The site on this target, a carrier domain-containing protein from Bacillota, posed a mixed chemical problem. Exposed isoleucine, valine and leucine side chains sat beside a cluster of acids and a lysine, so an antibody had to cover greasy surface while accommodating charges of both signs.

The target sequence: MNIKKYEVYKMMANILNVEINQISKINYDDDFANYGMTSILAIKLVVMLEEKYNFEFHDSDLLFDKFNTFNKLFALLESY

The starting antibody Fv: VH: QVQLQQSGPGLVKPSGTLSLTCAVSGASIYDSFNWSWVRQSPGRGLEWIGGIIDSDSTDYSPSLKSRVTMSVDQPKNQFSLHLTSVTAADTAVYYCARLGRSLSYWGQGTLVTVSS VL: DIQLTQSPSSLSVSVGDRVTITCRASQAISNVIAWYQQKPGKAPKLLLYAVSRLQSGVPSRFSGSGSGTDFTLTISSLQPEDFATYYCQHISSGVFFGGGTKVEIK

The two are predicted to dock like this:
């Protein structure tokens, strides 16, 4: 799918209630938990992504450790 | 198929601790879903208590956080709820559930009564 | 906390009727909305997630819509097995449920 990184940054900024420039600076291998991501908030991210890009993650891909960094998240999204 | 089977006592004395266990089959507790507890009472309806991903990662409802702990027993493929200092207001049917994008798998429910 | 208000709290209907249940959030929320059906003595059963997406095995007579503060569950033609209580649910800082809507036989 065609992923615009800025749109994902906007989702993360909304979820974490921070300014988008704080999101764009996150090291792509840093665990989102270090920036306040929780399991509940991660579900919001999943649903927002599925809605935005009109797809459904496979259940096996809903493991939070599979998308808890930007590198993992973008790699996972590219596989769809 | 993921199945959730609950166990634990249905009667707890006031000021005691409510303790329930949920056994998981058809999936590994190592799966990083939110393994949740939800309760239901006539006065409160459905209330999410919290959930656990693993021993280091929990999410508790703010209103219950001071009284709730959850744990995972990985060898037994189980997760547990402990609610301390219970009162009659904690009388409810308690459910375990797996939270992915929603609560799609539920345990059978356990009525827990807080009474002398 | 975001409060979810369901209306009506109960309704009395006949087989074949179109049923509409609403869920109103106290402030605008994302589309992380699910709907559950519960029969007496049973755990809730997921019907819809992400506003309008049907859970596997749920009949197509169930549909969902809405955005912002107002969300609906619709049963296009009520069947005998649809008499139950229905709950909406939102995810934000935690998991929040509506108060329920009991759908009863007229």
């Amino acid at each position: 799918m065609n992923i615009k990184k800025y749109e994902v940054y906007k989702m993360m900024a909304n979820i974490l209630n921070v300014e988008i420039n704080q999101i764009s600076k996150i090291n792509y291998d840093d665990d989102f938990a270090n920036y306040g991501m929780t399991s509940i908030l991660a579900i919001k991210l999943v649903v927002m992504l599925e809605e935005k890009y009109n797809f459904e993650f496979h259940d096996s891909d809903l493991l939070f450790d599979k998308f808890n960094t930007f590198n993992k998240l973008f790699a996972l999204l590219e596989s769809y | 198929q993921v199945q959730l089977q609950q166990s634990g006592p249905g009667l707890v004395k006031p000021s005691g601790t409510l303790s329930l266990t949920c056994a998981v089959s058809g999936a590994s507790i190592y799966d990083s879903f939110n393994w949740s507890w939800v309760r239901q009472s006539p006065g409160r309806g459905l209330e999410w208590i919290g959930g656990i991903i693993d021993s280091d990662s929990t999410d508790y409802s703010p209103s219950l956080k001071s009284r709730v702990t959850m744990s995972v027993d990985q060898p037994k493929n189980q997760f547990s709820l402990h609610l301390t200092s219970v009162t009659a207001a904690d009388t409810a049917v308690y459910y375990c559930a797996r939270l992915g994008r929603s609560l799609s798998y539920w345990g059978q429910g356990t009525l827990v009564t807080v009474s002398s | 906390d975001i409060q979810l208000t369901q209306s009506p709290s109960s309704l009395s209907v006949s087989v074949g009727d179109r049923v509409t249940i609403t869920c109103r959030a106290s402030q605008a929320i994302s589309n992380v909305i699910a709907w559950y059906q519960q029969k007496p003595g049973k755990a809730p059963k997921l019907l819809l997630y992400a506003v309008s997406r049907l859970q596997s095995g749920v009949p197509s007579r169930f549909s969902g819509s809405g955005s912002g503060t107002d969300f609906t569950l619709t049963i296009s033609s009520l069947q005998p097995e649809d008499f139950a209580t229905y709950y909406c649910q939102h995810i934000s800082s935690g998991v929040f449920f509506g108060g329920g809507t009991k759908v009863e036989i007229k």

All structures and binding outcomes here came from a prediction model, and none was measured in an experiment. Numbering runs sequentially along each chain. Antibody residues are marked HC (heavy chain) or LC (light chain), and unmarked numbered residues belong to the target. Each mutant was compared with the working design, the best so far, and its mutations were dropped unless noted.

## Charge changes on both chains

The first mutant combined HC D31I, D59Y and R101A with LC V32D. HC Asp31 had rested on Leu63, HC Asp59 had contacted Ser39 and Ile40, and LC Val32 had lain against Lys44 and Val47. HC Arg101 had formed salt bridges with Glu50 and Asp59, hydrogen-bonded to the Phe57 backbone and leaned on Leu62.

Predicted binding was much weaker, and the model found no reliable pose. Removing the arginine and putting an acid against Val47 were both plausible causes, but the mutations could not be separated.

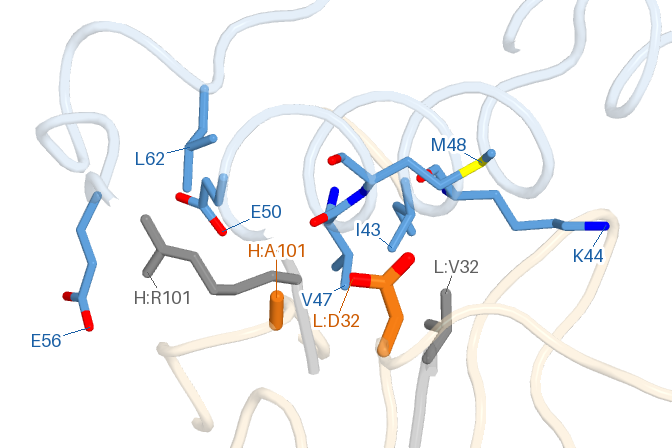
HC R101A and LC V32D laid onto the earlier design's pose near Lys44, Val47 and Glu50, with old side chains gray, new ones orange and target residues blue. These views use one predicted model apiece and draw its polar contacts as dashes; only those that persist from model to model count as bonds in the text.

## Proline in CDR-H3

HC R101P changed only the arginine that reached Glu50, Asp59 and the Phe57 backbone. This mutant was far less likely to bind, by the model, and had no dependable placement. Proline has neither charge nor hydrogen-bond donors, and it constrains the loop. Since both mutants lacking the arginine fared so badly, it probably anchored the interface.

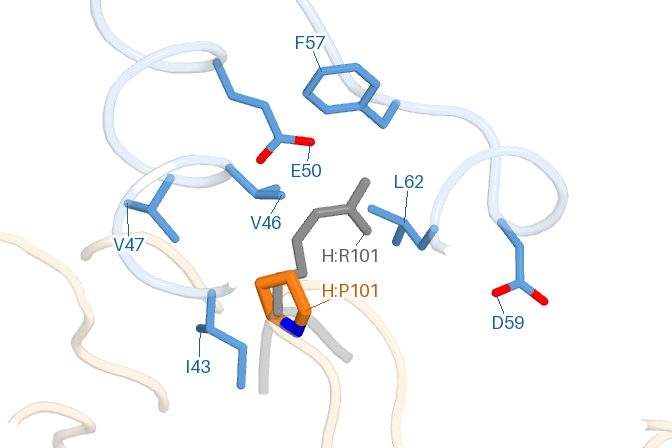
HC R101P near Glu50, Phe57, Asp59 and Leu62.

## Tyrosine in CDR-L2

LC R53Y replaced an arginine that paired with Glu56 and hydrogen-bonded to the backbones of Glu50 and Phe55. The mutation was computed to be unfavorable, and the pose became uncertain. A neutral ring was probably a poor substitute for a flexible cation on this acidic patch.

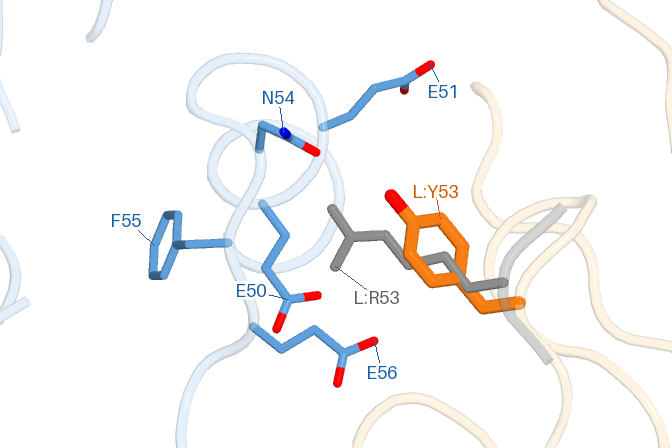
LC R53Y beside Glu50, Phe55 and Glu56.

## Reworking polar contacts

HC S32N came with LC Y49F, R53E and S93A. HC Ser32 had contacted Leu63 and hydrogen-bonded to Asp65 and the Phe64 backbone. LC Tyr49 and LC Arg53 had both held Glu56, while LC Ser93 had grazed Ile40.

The calculation disfavored the set and gave no trustworthy pose. Glu56 stood to lose a hydroxyl partner and face a like charge, a likely cost, though no mutation was isolated.

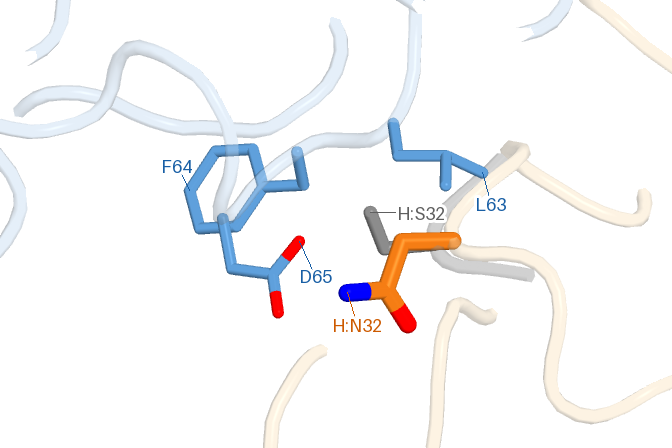
HC S32N near Leu63, Phe64 and Asp65.

## Glycine, tyrosine and amides

Next came HC D31G, F33Y and D59N with LC S93N. HC Asp31 had touched Leu63, HC Phe33 had covered Leu62 and Leu63, HC Asp59 had met Ser39 and Ile40, and LC Ser93 had skimmed Ile40.

Predicted binding was about the same. HC Tyr33 hydrogen-bonded to the backbone of the target's Asp59, but HC Gly31 made no lasting contact and HC Asn59 kept only Ile40. Gains and losses may have canceled.

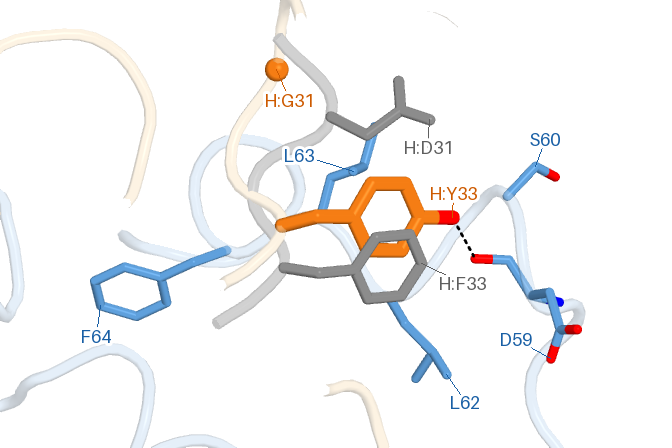
HC F33Y and D31G near the target's Asp59, Leu62 and Leu63.

## Smaller side chains

HC F33T removed the ring over Leu62 and Leu63, while LC S93A trimmed a serine at the fringe of Ile40. The calculation had no clear preference. HC Thr33 still reached Leu63, and LC Ala93 remained peripheral, suggesting that the aromatic ring was dispensable.

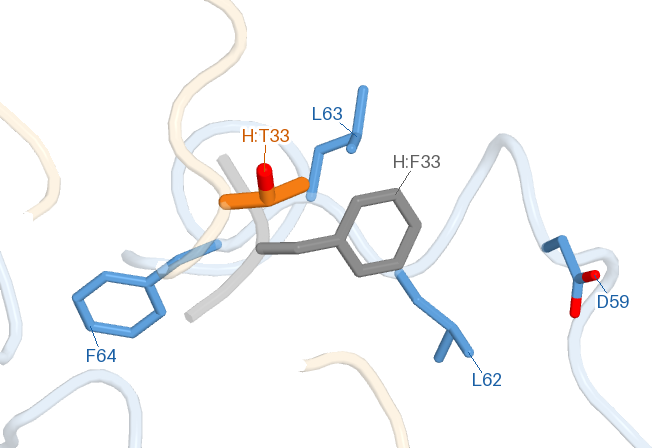
HC F33T near Leu62 and Leu63.

## Lysine in CDR-L2

LC R53K revisited the arginine that engaged Glu56 and the Glu50 and Phe55 backbones. The mutant was expected to bind about as well as the working design. Lysine kept the Glu56 salt bridge but gave up the backbone hydrogen bonds. Alongside the tyrosine and glutamate mutants, this suggested that positive charge mattered most here.

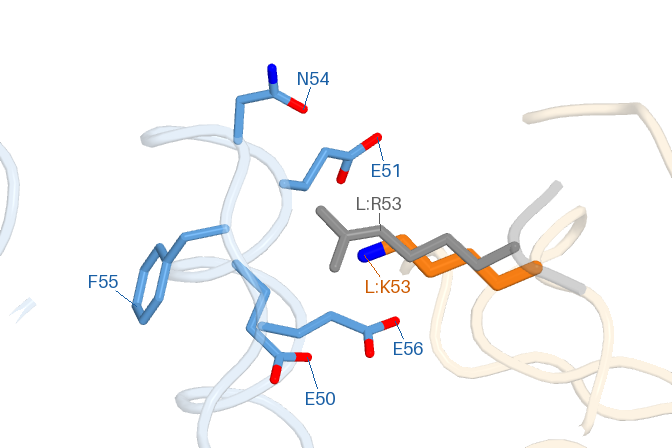
LC R53K beside Glu50, Phe55 and Glu56.

## Aspartate and valine in the heavy chain

HC S32D replaced the serine bonded to Asp65 and the Phe64 backbone, and HC I53V shortened a side chain resting on Ser39. Predicted binding hardly moved. HC Asp32 lost the hydrogen bonds and sat near the like charge of Asp65, while HC Val53 only brushed Ser39. The contacts did not explain this tolerance.

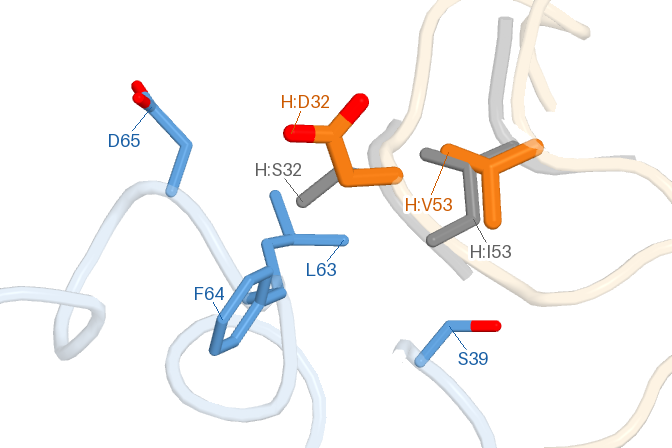
HC S32D and I53V near Ser39, Phe64 and Asp65.

## Glutamine in CDR-H2

HC D59Q altered the aspartate that hydrogen-bonded to Ser39 and lay against Ile40. The mutation was computed to be neutral. Glutamine preserved those contacts and also reached Thr38, so this position apparently did not need a charge.

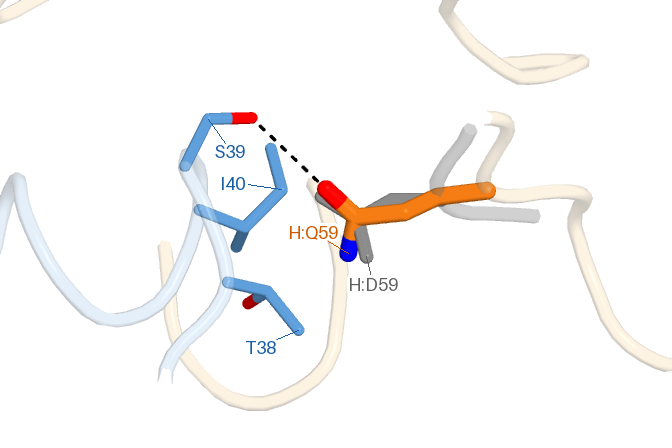
HC D59Q beside Thr38, Ser39 and Ile40.

## Serine and aspartate at the margins

HC G100S and LC S30D changed residues that had only grazed Ile43 and Lys44, respectively. Predicted binding was stronger, and this mutant became the working design.

HC Ser100 settled against Leu62, and LC Asp30 formed a salt bridge with Lys44, although the light chain lost some packing on Glu51 and Glu56. Either the added packing or the new charge pair could have supplied the gain.

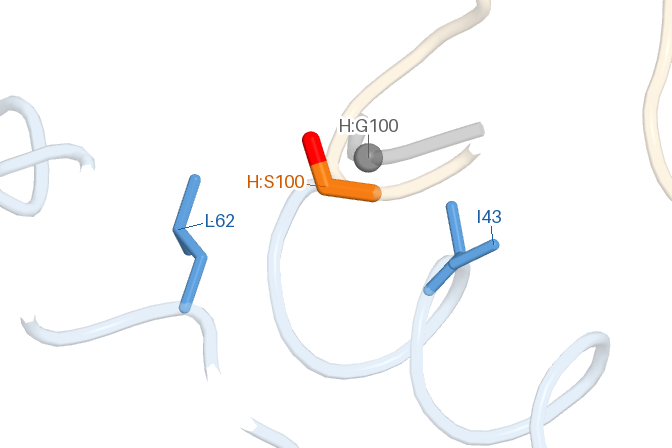
HC G100S near Ile43 and Leu62.

## CDR-L3 and the heavy-chain loops

HC Y30S and I53T were combined with LC S92D and S93Y. HC Tyr30 had made no persistent contact, and HC Ile53 now rested on Ser39 and Phe64. LC Ser92 had skimmed Ile40, Leu41 and Lys44, and LC Ser93 only Ile40.

The mutant was expected to be a stronger binder, and all its mutations were carried forward. LC Asp92 formed a salt bridge with Lys44, while the other new residues touched lightly. HC Arg101 gained packing on Val47, and CDR-H1 lost contacts with Leu63 and Phe64. Further charge pairing at Lys44 was a plausible explanation, though it was never tested alone.

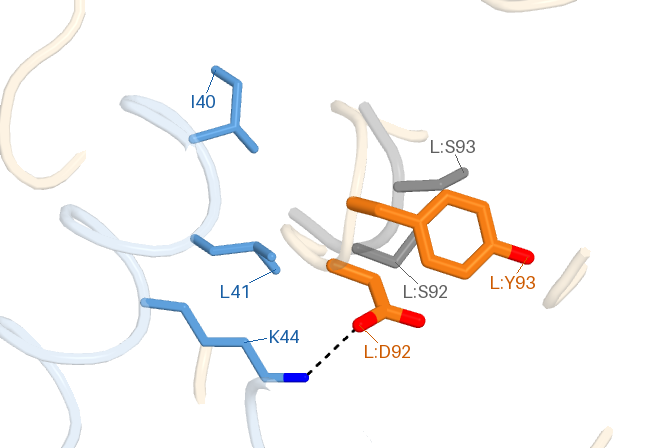
LC S92D and S93Y near Ile40, Leu41 and Lys44.

## Rings in the light-chain loops

LC N31Y replaced an asparagine hydrogen-bonded to Glu51, and LC G94P a glycine just within reach of Ile40. The mutant was less likely to bind, by the model. LC Tyr31 lay against Glu51 without the hydrogen bond, and LC Pro94 had no stable contact. That lost bond or a stiffer loop may have outweighed gains nearby, including a salt bridge from LC Arg53 to Glu51.

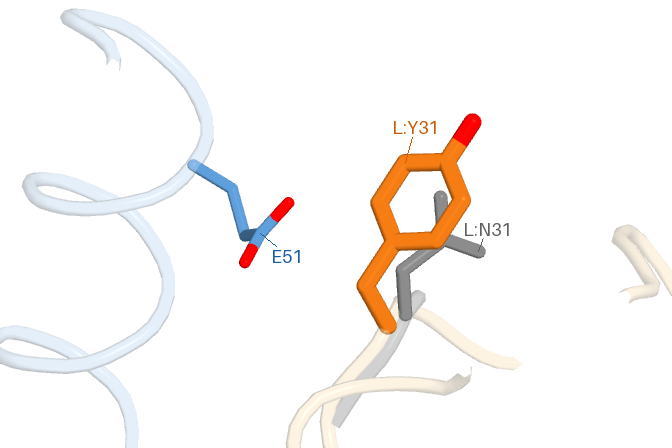
LC N31Y beside Glu51.

## Isoleucine in CDR-L2

LC A50I enlarged an alanine that scarcely reached Val47. Predicted binding was essentially unchanged. The isoleucine pressed against both Val47 and Glu51, so any benefit from covering the valine may have been offset by crowding an acid.

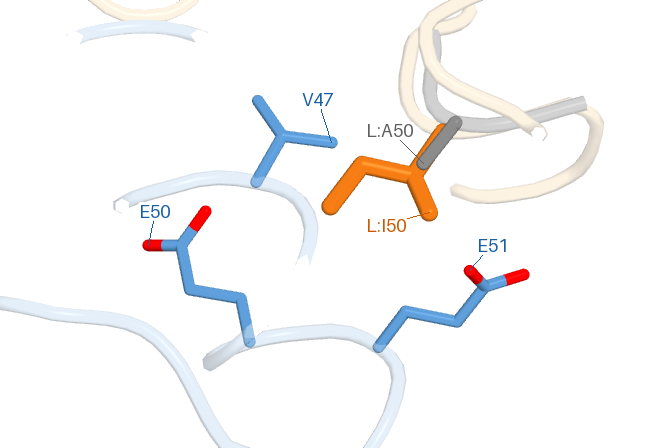
LC A50I near Val47, Glu50 and Glu51.

## Removing a hydroxyl

LC Y93F modified the tyrosine at the edge of Ile40 and Leu41. The calculation rated the mutant level with the working design. Phenylalanine made the same glancing contacts, implying that the hydroxyl contributed little.

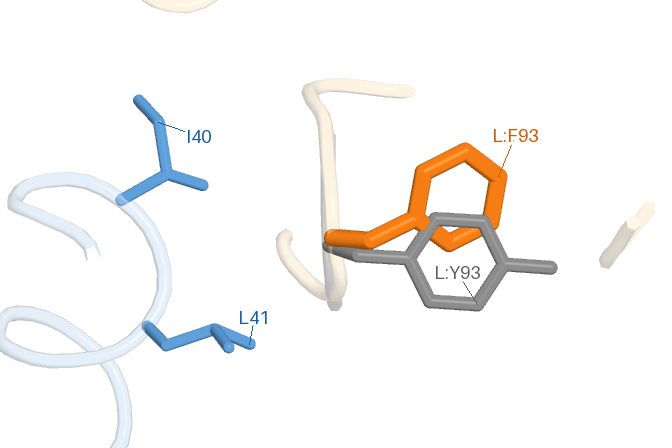
LC Y93F near Ile40 and Leu41.

## Hydrophobic swaps

HC F33L and S100F were joined by LC V32I and Y93L. HC Phe33 had covered Ile43, Leu62 and Leu63, and HC Ser100 now only brushed Ile43 and Leu62. LC Val32 had rested on Val47, and LC Tyr93 had skirted Ile40 and Leu41.

The combination was computed to be unfavorable. Yet packing spread: HC Leu33 added Phe64 and Phe67, LC Ile32 added Lys44, and LC Leu93 settled on Leu41. HC Phe100 pressed on Leu62 and the target's Asp59, perhaps crowding a partner of HC Arg101, but the cause remained unresolved.

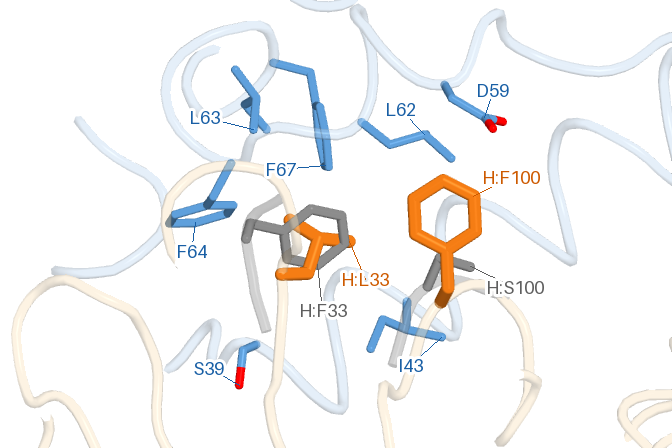
HC F33L and S100F near the target's Ile43, Asp59, Leu62 and Phe64.

## A hydroxyl and a reversion

HC F33Y altered the ring over Ile43, Leu62 and Leu63, and HC T53I reverted a threonine that lightly touched Ser39. The mutant was about as likely to bind, by the model.

HC Tyr33 bonded to the target's Asp59 backbone, HC Ile53 regained Ser39 and Phe64, and the earlier CDR-H1 contacts returned. Meanwhile HC Arg101 left Val47 and LC Arg53 released the Glu50 backbone, so the trade may have been even.

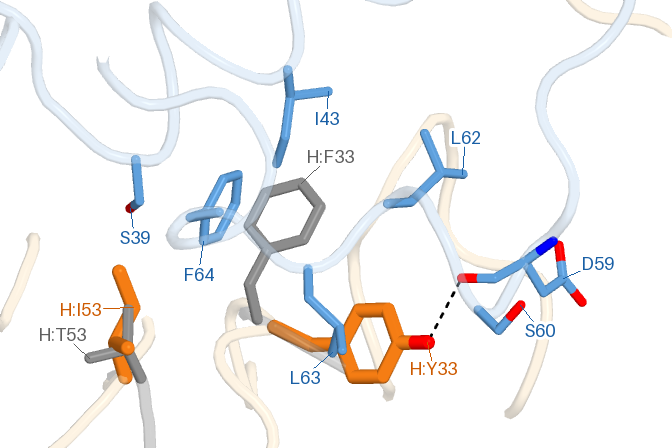
HC F33Y and T53I near the target's Ser39, Asp59, Leu63 and Phe64.

## Proline in CDR-H1

HC F33P replaced the same phenylalanine, which lay across Ile43, Leu62 and Leu63. The calculation favored this mutation, and it was kept. Proline retained only Ile43, while HC Arg101 gained packing on Leu62. Because the smaller threonine had brought no gain in an earlier mutant, proline's backbone constraint may have mattered more than its size, though contacts alone could not show this.

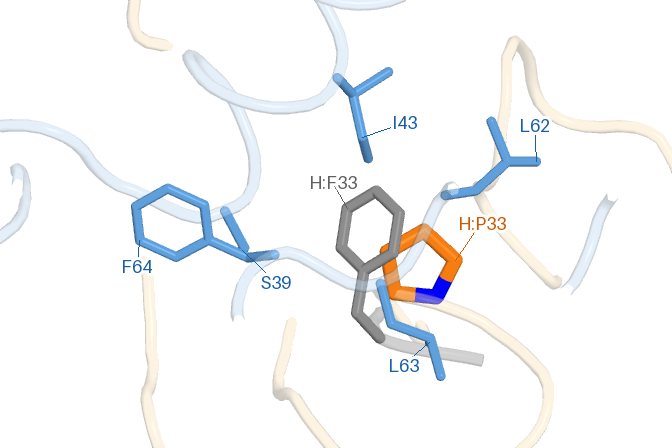
HC F33P near Ile43, Leu62 and Leu63.

## What the predictions favor

That last mutant was the best overall, carrying HC Y30S, F33P, I53T and G100S with LC S30D, S92D and S93Y. Its predicted binding was much stronger than the starting design's, and its interface was modelled with confidence.

The final sequence: VH: QVQLQQSGPGLVKPSGTLSLTCAVSGASISDSPNWSWVRQSPGRGLEWIGGITDSDSTDYSPSLKSRVTMSVDQPKNQFSLHLTSVTAADTAVYYCARLSRSLSYWGQGTLVTVSS VL: DIQLTQSPSSLSVSVGDRVTITCRASQAIDNVIAWYQQKPGKAPKLLLYAVSRLQSGVPSRFSGSGSGTDFTLTISSLQPEDFATYYCQHIDYGVFFGGGTKVEIK

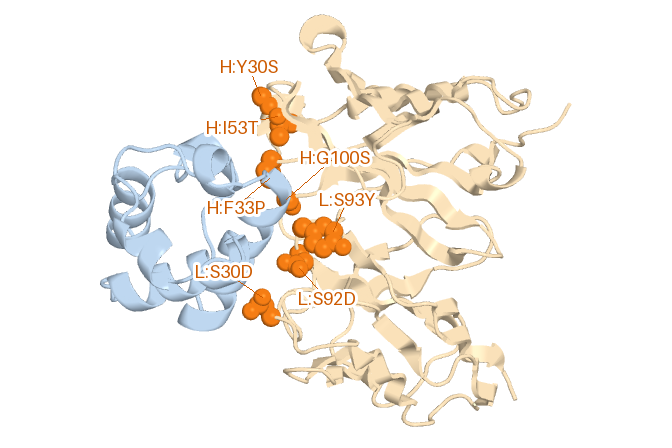
The final complex, with the target pale blue, the antibody pale orange and side chains that differ from the start as orange spheres.

The predictions favored matching charge patch by patch. The acidic side called for arginine at HC 101, facing the target's Glu50 and Asp59, and arginine or lysine at LC 53, near Glu50 and Glu56. Lys44 appeared to suit aspartates at LC 30 and LC 92, although each arrived with other mutations.

Between these charges, HC Trp48 covered Ile40, HC Leu99 and HC Pro33 covered Ile43, and LC Val32 covered Val47. HC Asn34, LC Asn31 and LC Tyr49 supplied hydrogen bonds to Ser39, Glu51 and Glu56, respectively.

The clearest things to avoid were losing HC Arg101 and removing the positive charge at LC 53. Extra hydrophobic bulk did not strengthen predicted binding by itself, and the model preferred a compact proline at HC 33 to the original aromatic ring.